Tuning a minibinder against a BirA family biotin ligase

The target was the BirA family biotin operon repressor/biotin-[acetyl-CoA-carboxylase] ligase of Algisphaera agarilytica, or possibly one domain of it. Enzymes of this family attach biotin to proteins.

Target sequence: MLTFHFEEIGSTSDEAKRLIVEHADQIVLVWADTQTQSRGSHGRSWKSPQGGAWFSLAVPMPRPEAATPVVVGEALIETLSSYCDGLTLKHPNDILRHGKKLVGILCEQTLSAGRSPEEQPPTTVIVGVGINANFAASELGDDLRTPPTSLRDILGHDVDLNELIQASAKTILARLRP

Starting design, a 69-residue minibinder: MSKIKFIITAEWSFLDEPEEYETTTEEELYDLIDELLEEWEEARAEALENPDYEDKGVFLDIIIEQVAA

Folding the sequences together gives this model.
Amino acid sequence: MLTFHFEEIGSTSDEAKRLIVEHADQIVLVWADTQTQSRGSHGRSWKSPQGGAWFSLAVPMPRPEAATPVVVGEALIETLSSYCDGLTLKHPNDILRHGKKLVGILCEQTLSAGRSPEEQPPTTVIVGVGINANFAASELGDDLRTPPTSLRDILGHDVDLNELIQASAKTILARLRP
Amino acid sequence: MSKIKFIITAEWSFLDEPEEYETTTEEELYDLIDELLEEWEEARAEALENPDYEDKGVFLDIIIEQVAA
């Protein structure tokens, strides 16, 4: 697994798609301190202030799989269970803590045809994840469909983002590629 | 499980705008992918038969997103 970290980027998912072309036999992890062009489900923006765990995995997989968001959600609940209780999967895109949005998930799959083998992107699953971590959830505003929470709001303290992201990526990969 | 849908975007090298589709089952998704790849094979075959064909190729990118219905 290759890991790339940015202070600021448009979207960790878009960068992961770009990087996997150059690293077609690898797994790529991209994470950023902030995102300026991140996307949620249904074409909505996802606010990504400093302090959140904003990351994407590019995983070469030869076929689309309908269960991918469920697998990712279950992996993230496993990782986050060491931090707090009361986690539920709002299938397919959200993890809630006591009914408030803690995690957003967006899975994309890409297939390509017609390019040379050297230029053609591999068939890939892009797993985009946003965890509301080291900020007050009020920073996300009040235009959200589901009220947000954060790990800081839940715990009363901040967490190690690199540790959280690496643990999350490890559990996701173990379930996608058992 | 909650009802889900697939949003499929087909980006053709010779079109300015992508084509968009929705399906609600895995079977429908795979059938659509097969149809798009067959259309790609046909478009490529037609391009190769054209005496004005340039070696730029016919490309297809299929992007699949799974969302709540």

The target's site comprised a strand from L106 to A113, followed by G114 and R115, with neighboring patches around P64 to P69 and at H91 and P92. The binder's third strand paired with that strand through the backbones of L60, I62 and I64, while its helix supplied side chains such as Y30 and W40. All structures and outcomes were computed, and nothing was measured in a laboratory. Each step mutated the best design so far and was compared with it.

The first step, I33V/I62S, gave a poorer predicted binder. V33 in the binder's helix gained contact with target L111, and S62 kept the strand pairing while adding a hydrogen bond to the L111 backbone. Binder I63, however, lost target T110. A small polar serine may have been a poor neighbor for the target's leucine, despite the extra bond.

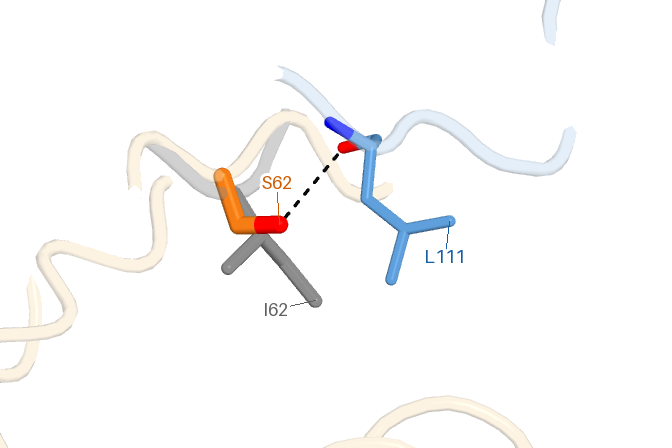
I62S near target L111, with the old side chain gray, the new one orange and target residues blue, as in all close-ups. Each close-up shows one of several predicted models, with close polar atoms joined by dashes; a bond that most other predictions lack is treated as absent in the text.

L29M/I64T/A68V was disfavored by the calculation. Binder I64 had rested against target P64 and Q109. Threonine kept the backbone pairing and added a hydrogen bond to Q109, but gave up both nonpolar contacts. M29 only grazed the target, and V68 gained a backbone hydrogen bond to target H42. The new polar bonds apparently did not make up for the lost packing.

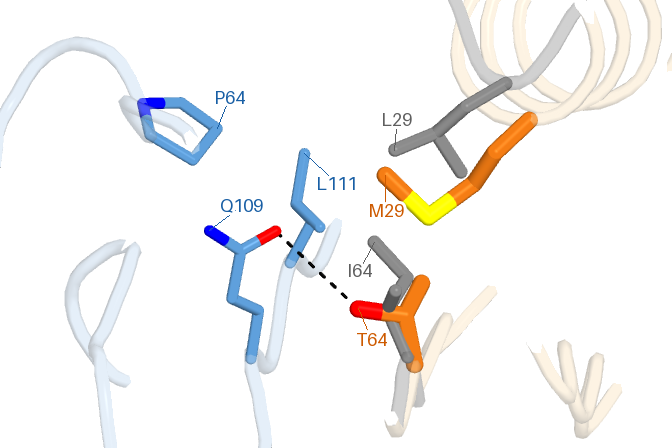
I64T and L29M with target P64, Q109 and L111.

Next came I4K/V58Y/I63L, which underperformed in silico. I4, on the binder's first strand, had covered target H91 and P92, whereas lysine found no stable partner. Y58 stayed marginal, L63 touched target E108 instead of T110, and binder Y30 lost its hydrogen bond to the target P64 backbone. Uncovering the proline patch was one plausible cost.

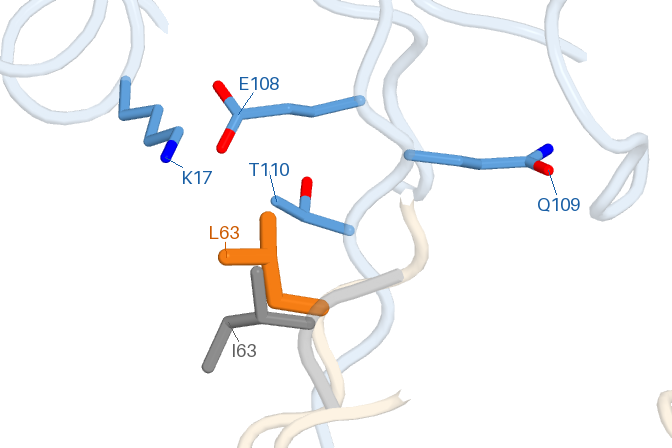
I63L with target K17, E108, Q109 and T110.

Y30H/F59M/I64T was predicted to impair binding. M59 preserved the contacts with target G114 and R115. But H30 lost the tyrosine's packing and hydrogen bond at target P64, and T64 kept only its backbone link to target Q109. Two side chains had withdrawn from the same proline, which probably mattered.

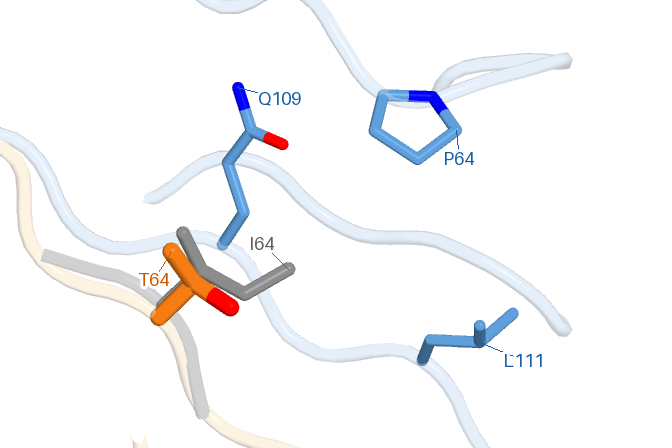
I64T with target P64, Q109 and L111.

D61N/I64S was computed to be strongly unfavorable. The complex could no longer be modelled reliably, so no new contacts could be read. Binder D61 had formed a salt bridge with target R115 and a hydrogen bond with S112. Asparagine removed the charge, while serine removed most of the nonpolar bulk at binder position 64, plausibly weakening two parts of the paired strand at once.

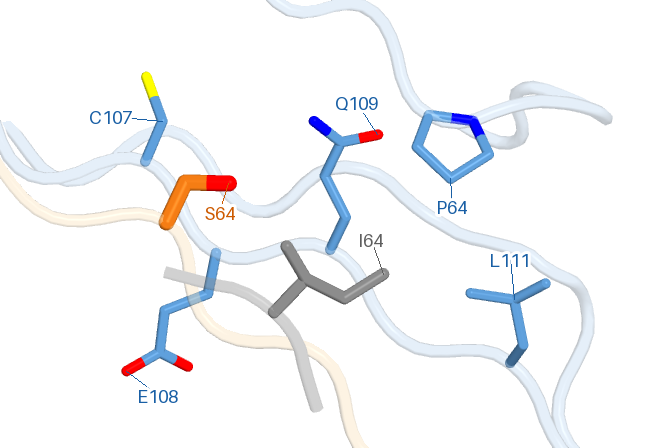
I64S, laid onto the earlier design's pose, with target P64, C107, E108, Q109 and L111.

F59W/E65M produced a better predicted binder and became the best design so far. Tryptophan lay against target G114 and R115, as phenylalanine had. Binder E65 had touched target L106 but sat close to the like-charged E108, and neutral methionine now packed against that glutamate. Binder Q66 also gained a backbone hydrogen bond to target N93. Relief of charge repulsion was a reasonable explanation, although the larger ring may have contributed.

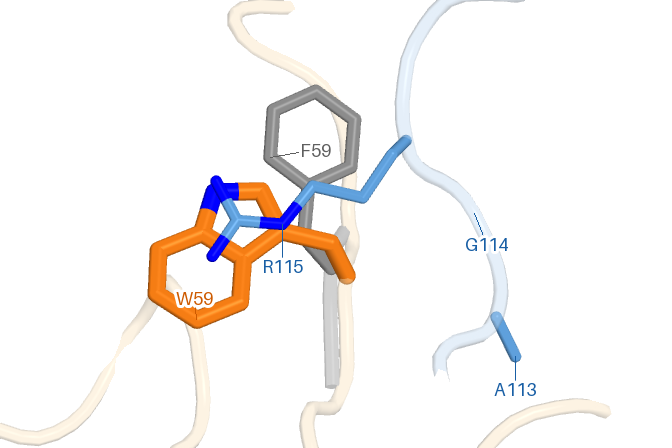
F59W with target A113, G114 and R115.

K3D/I62L/Q66F outperformed that design in silico and was carried forward, on top of F59W/E65M. D3 reached target H91, where lysine had made no lasting contact, and L62 added side-chain contact with target L111. The biggest structural change was at binder position 66. Glutamine had touched target A66 and P69 and made hydrogen bonds to E65 and N93. Phenylalanine traded those bonds for a broad fit among target P64, E65, A66, P69 and C107 to Q109, and extended the backbone pairing to C107. Binder I64 lost target P64, and M65 lost E108. Filling this hollow looked like the main gain, but the three mutations were not tested separately.

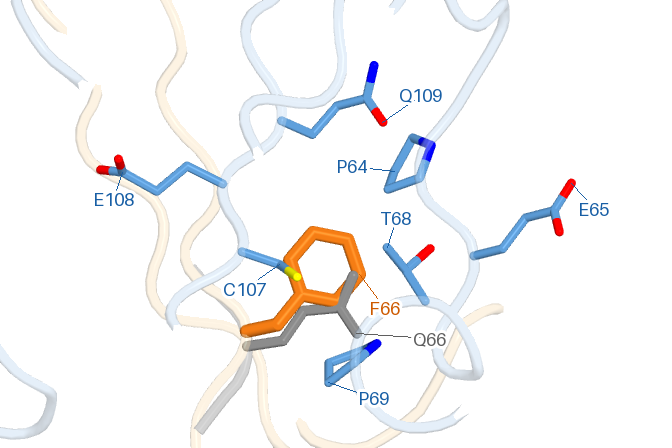
Q66F with target P64, E65, T68, P69, C107, E108 and Q109.

The calculation disfavored I4R/E26L/L60M. Binder I4 had been lying against target P69 and P92, but arginine touched only H91. In the helix, L26 lost the glutamate's contact and hydrogen bond with target A66, and binder L29, I33 and F66 all slipped off target P64. M60 retained the backbone pairing with target A113. The damage therefore seemed to center on the proline-rich patches.

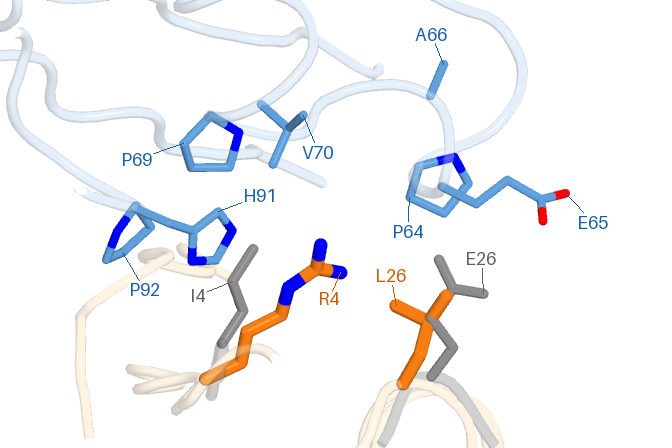
I4R and E26L with target P64, E65, A66, P69, V70, H91 and P92.

W59Q/I64S made a much poorer predicted binder. Q59 left target G114 and R115 and only brushed A113. S64 lost both the packing and the backbone hydrogen bond with target Q109, and several contacts elsewhere disappeared. Serine favors strands less than isoleucine does, so this mutation may have disturbed the pairing as well as removing nonpolar surface.

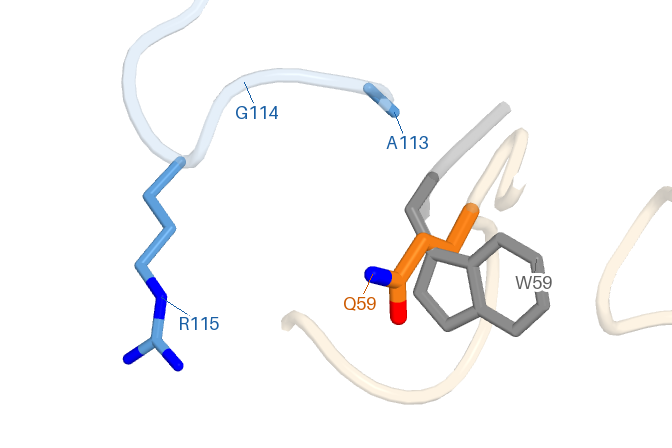
W59Q with target A113, G114 and R115.

With D3E/Y30M/I63V, predicted binding was essentially unchanged, and the mutations were not kept. E3 lost target H91, and V63 still touched target E108. M30 gave up target R63 and the tyrosine's hydrogen bond but stayed against target P64. Since H30 had left that proline in a poorer design, nonpolar cover appeared more important here than the hydroxyl group.

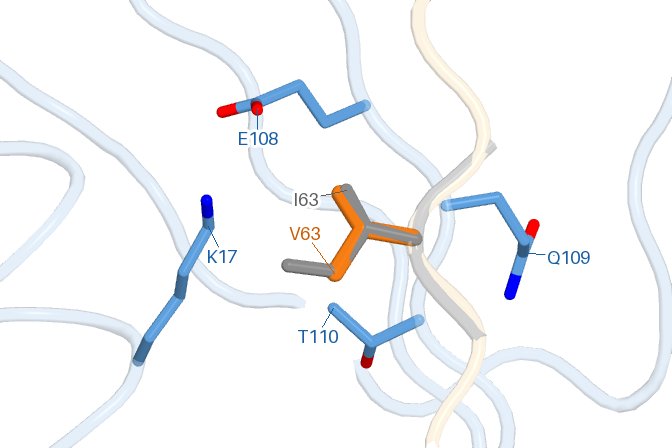
I63V with target K17, E108, Q109 and T110.

W59H/A68P was computed to be neutral and was set aside. Histidine kept the contacts with target G114 and R115 and added a hydrogen bond to the arginine. Proline sat against target P92, as alanine had. A smaller ring thus seemed sufficient at binder position 59.

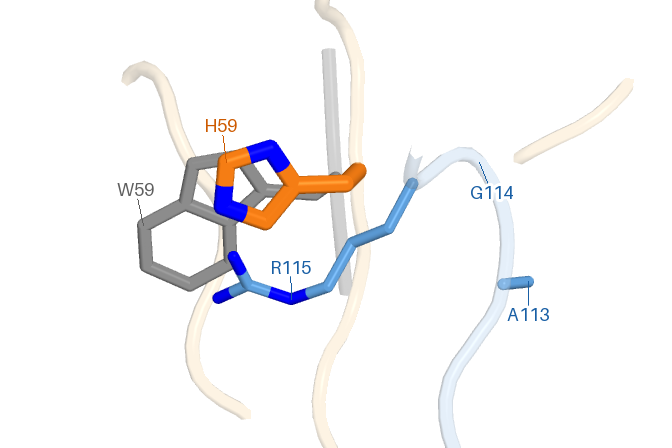
W59H with target A113, G114 and R115.

W59F/D61N/F66W underperformed in silico. F59 held the same contacts as tryptophan. N61 kept the hydrogen bond to target S112 but lost the salt bridge with R115. W66 reached further, to target T68 and V125, and bonded to the target E65 backbone, yet no longer paired with C107. The lost charge, an oversized ring or both could have outweighed the wider contact.

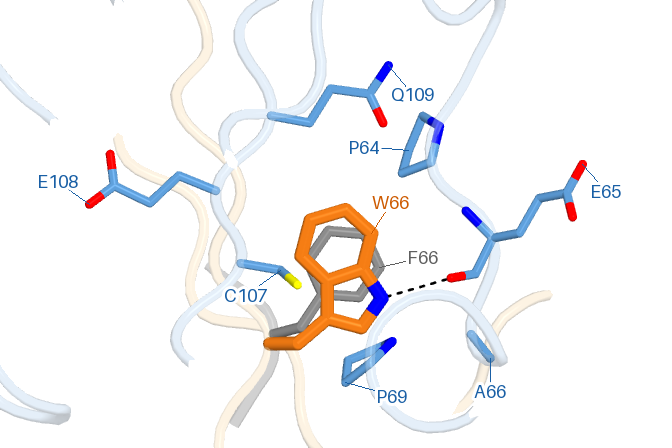
F66W with target P64, E65, A66, P69, C107, E108 and Q109.

E49A/A68P made no appreciable difference to the calculation and was not retained. Binder position 49, in the helix, had no persistent target contact with either residue. P68 touched target N93 as well as P92, and binder F66 picked up target T68. These additions evidently counted for little.

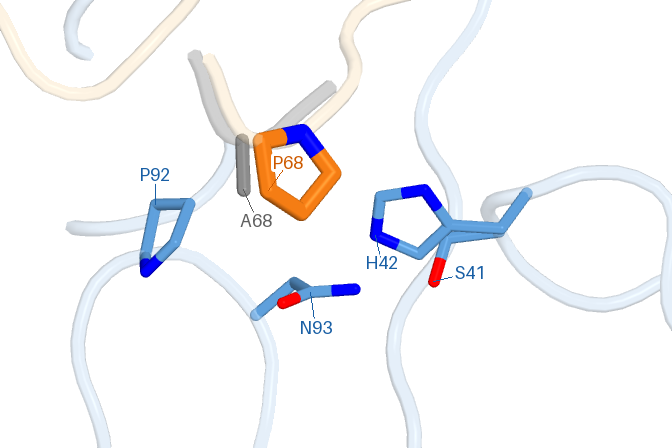
A68P with target S41, H42, P92 and N93.

W40T/D61W/I64S was predicted to impair binding severely, and the binder could not be placed with any certainty. W40 had covered target A113 and G114, D61 had engaged S112 and R115, and I64 had rested on Q109. The mutations shrank two nonpolar side chains and swapped a charged partner for a bulky ring. Every design containing I64S had fared much worse, though it was always accompanied by other mutations.

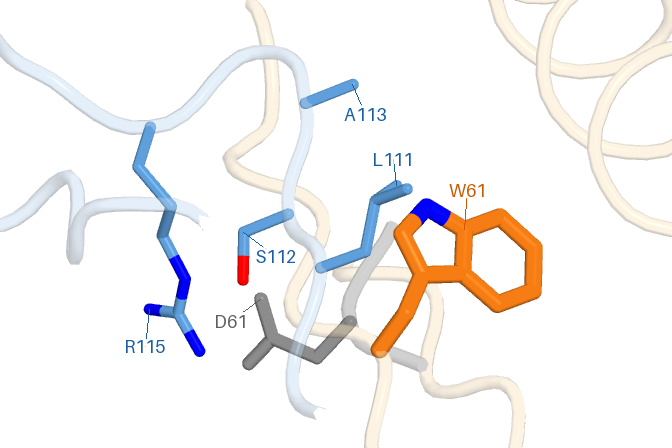
D61W, laid onto the earlier design's pose, with target L111, S112, A113 and R115.

M1N/W59H left predicted binding about level and was not adopted. N1 lost the methionine's contact with target H91, while H59 again lay against target G114 and R115 and hydrogen-bonded to the latter. Unless the two effects cancelled, the binder's first residue contributed little.

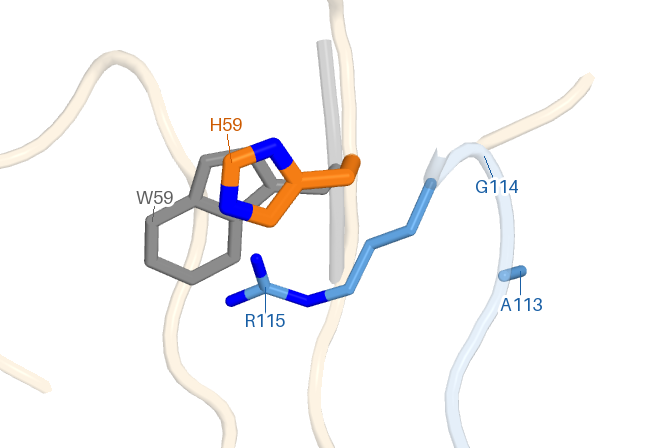
W59H beside target A113, G114 and R115.

F6Y/E26R/L60I was computed to be unfavorable. Y6 still touched target A66, and I60 still paired with target A113. R26 formed a salt bridge with target E65, but it also approached the positively charged target R63 and lost the hydrogen bond to A66. Binder L29 and F66 both left target P64. Repulsion and looser packing may have cost more than the salt bridge supplied.

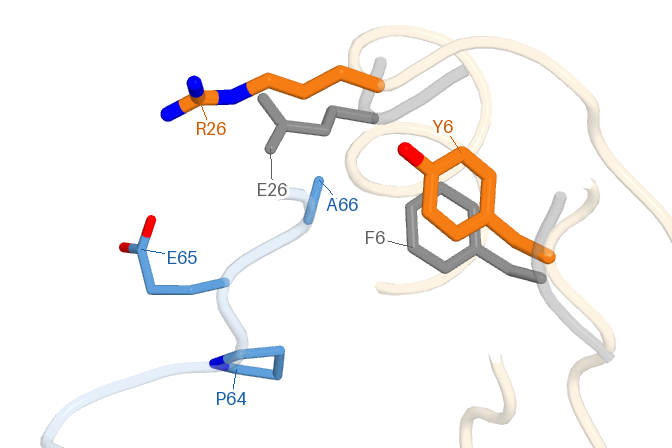
E26R and F6Y with target P64, E65 and A66.

E26D/Y30Q/F66L yielded a poorer predicted binder. D26 preserved the interactions with target A66, whereas Q30 no longer engaged target R63 or P64. L66 kept the backbone pairing with target C107 and still touched A66 and P69, but fell short of P64, E65, E108 and Q109. An underfilled hollow and a less covered proline were the likely causes.

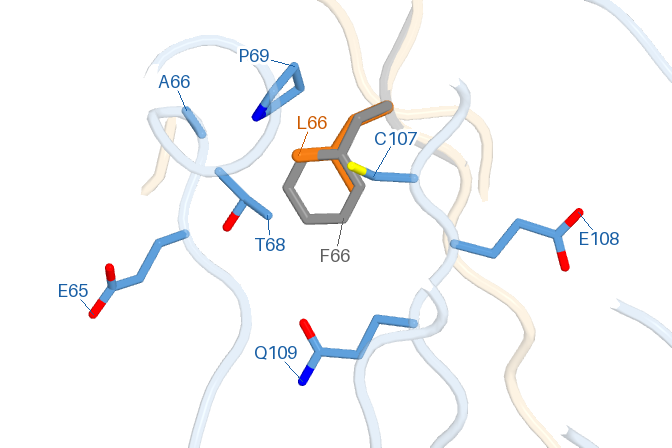
F66L with target E65, A66, T68, P69, C107, E108 and Q109.

W40I/L62Y was strongly disfavored by the calculation. I40 kept target A113 but lost G114, as did binder W59, although binder R44 gained contact there. Y62 made the same kinds of contact with target L111 as leucine, while binder E26 lost its bond to target A66 and L29 left P64. The contacts did not fully explain so large a drop, but a smaller side chain at 40 and a bulkier one at 62 may have shifted the helix.

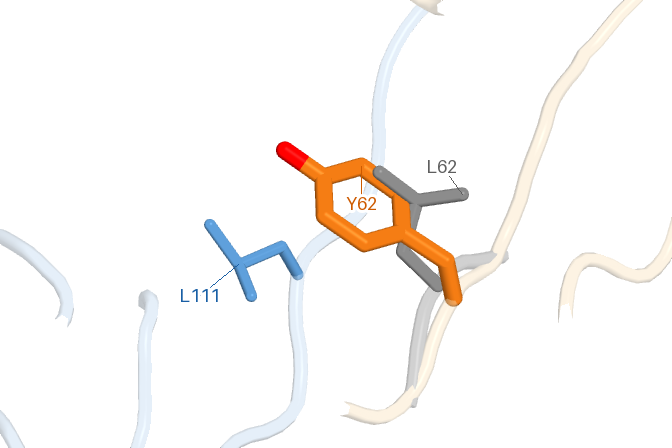
L62Y with target L111.

The best design overall carried K3D/F59W/I62L/E65M/Q66F. It was a better predicted binder than the start, and its interface was modelled with confidence.

Final design: MSDIKFIITAEWSFLDEPEEYETTTEEELYDLIDELLEEWEEARAEALENPDYEDKGVWLDLIIMFVAA

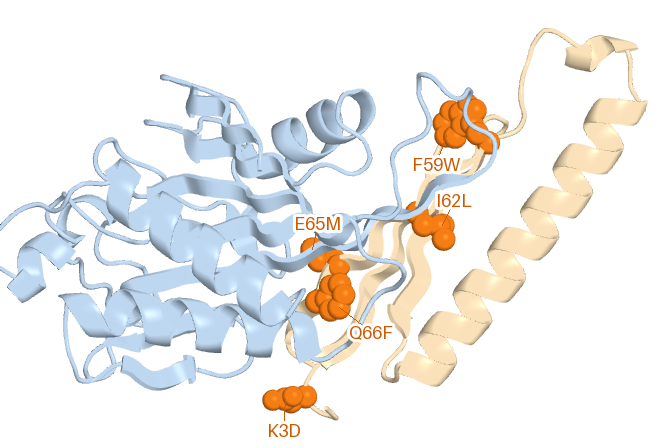
The final complex, with the target pale blue, the binder pale orange and side chains that differ from the start as orange spheres.

For this target, the predictions favored a binder strand paired with target C107 to A113 through the backbones of binder positions 60, 62, 64 and 66. Its preferred side chains were leucine at 62 against target L111, isoleucine at 64 against Q109, and phenylalanine at 66 in the hollow beside P69. They also favored aspartate at 61 opposite target R115, a neutral residue such as methionine at 65 near E108, and a ring at 59, where histidine served about as well as tryptophan.

Around that strand, the predictions favored isoleucine at binder position 4 over target P69 and P92, an acidic residue at 26 bonding to the A66 backbone, tyrosine or methionine at 30 covering P64, and tryptophan at 40 over A113 and G114. Binder positions 1, 3, 49, 63 and 68 appeared more tolerant. Changes to avoid were serine or threonine at 64, serine or tyrosine at 62, loss of the charge at 61, and positive charge at 4 or 26. Because mutations came in groups, these preferences remained inferences, but extra hydrogen bonds repeatedly failed to rescue designs that had lost nonpolar packing.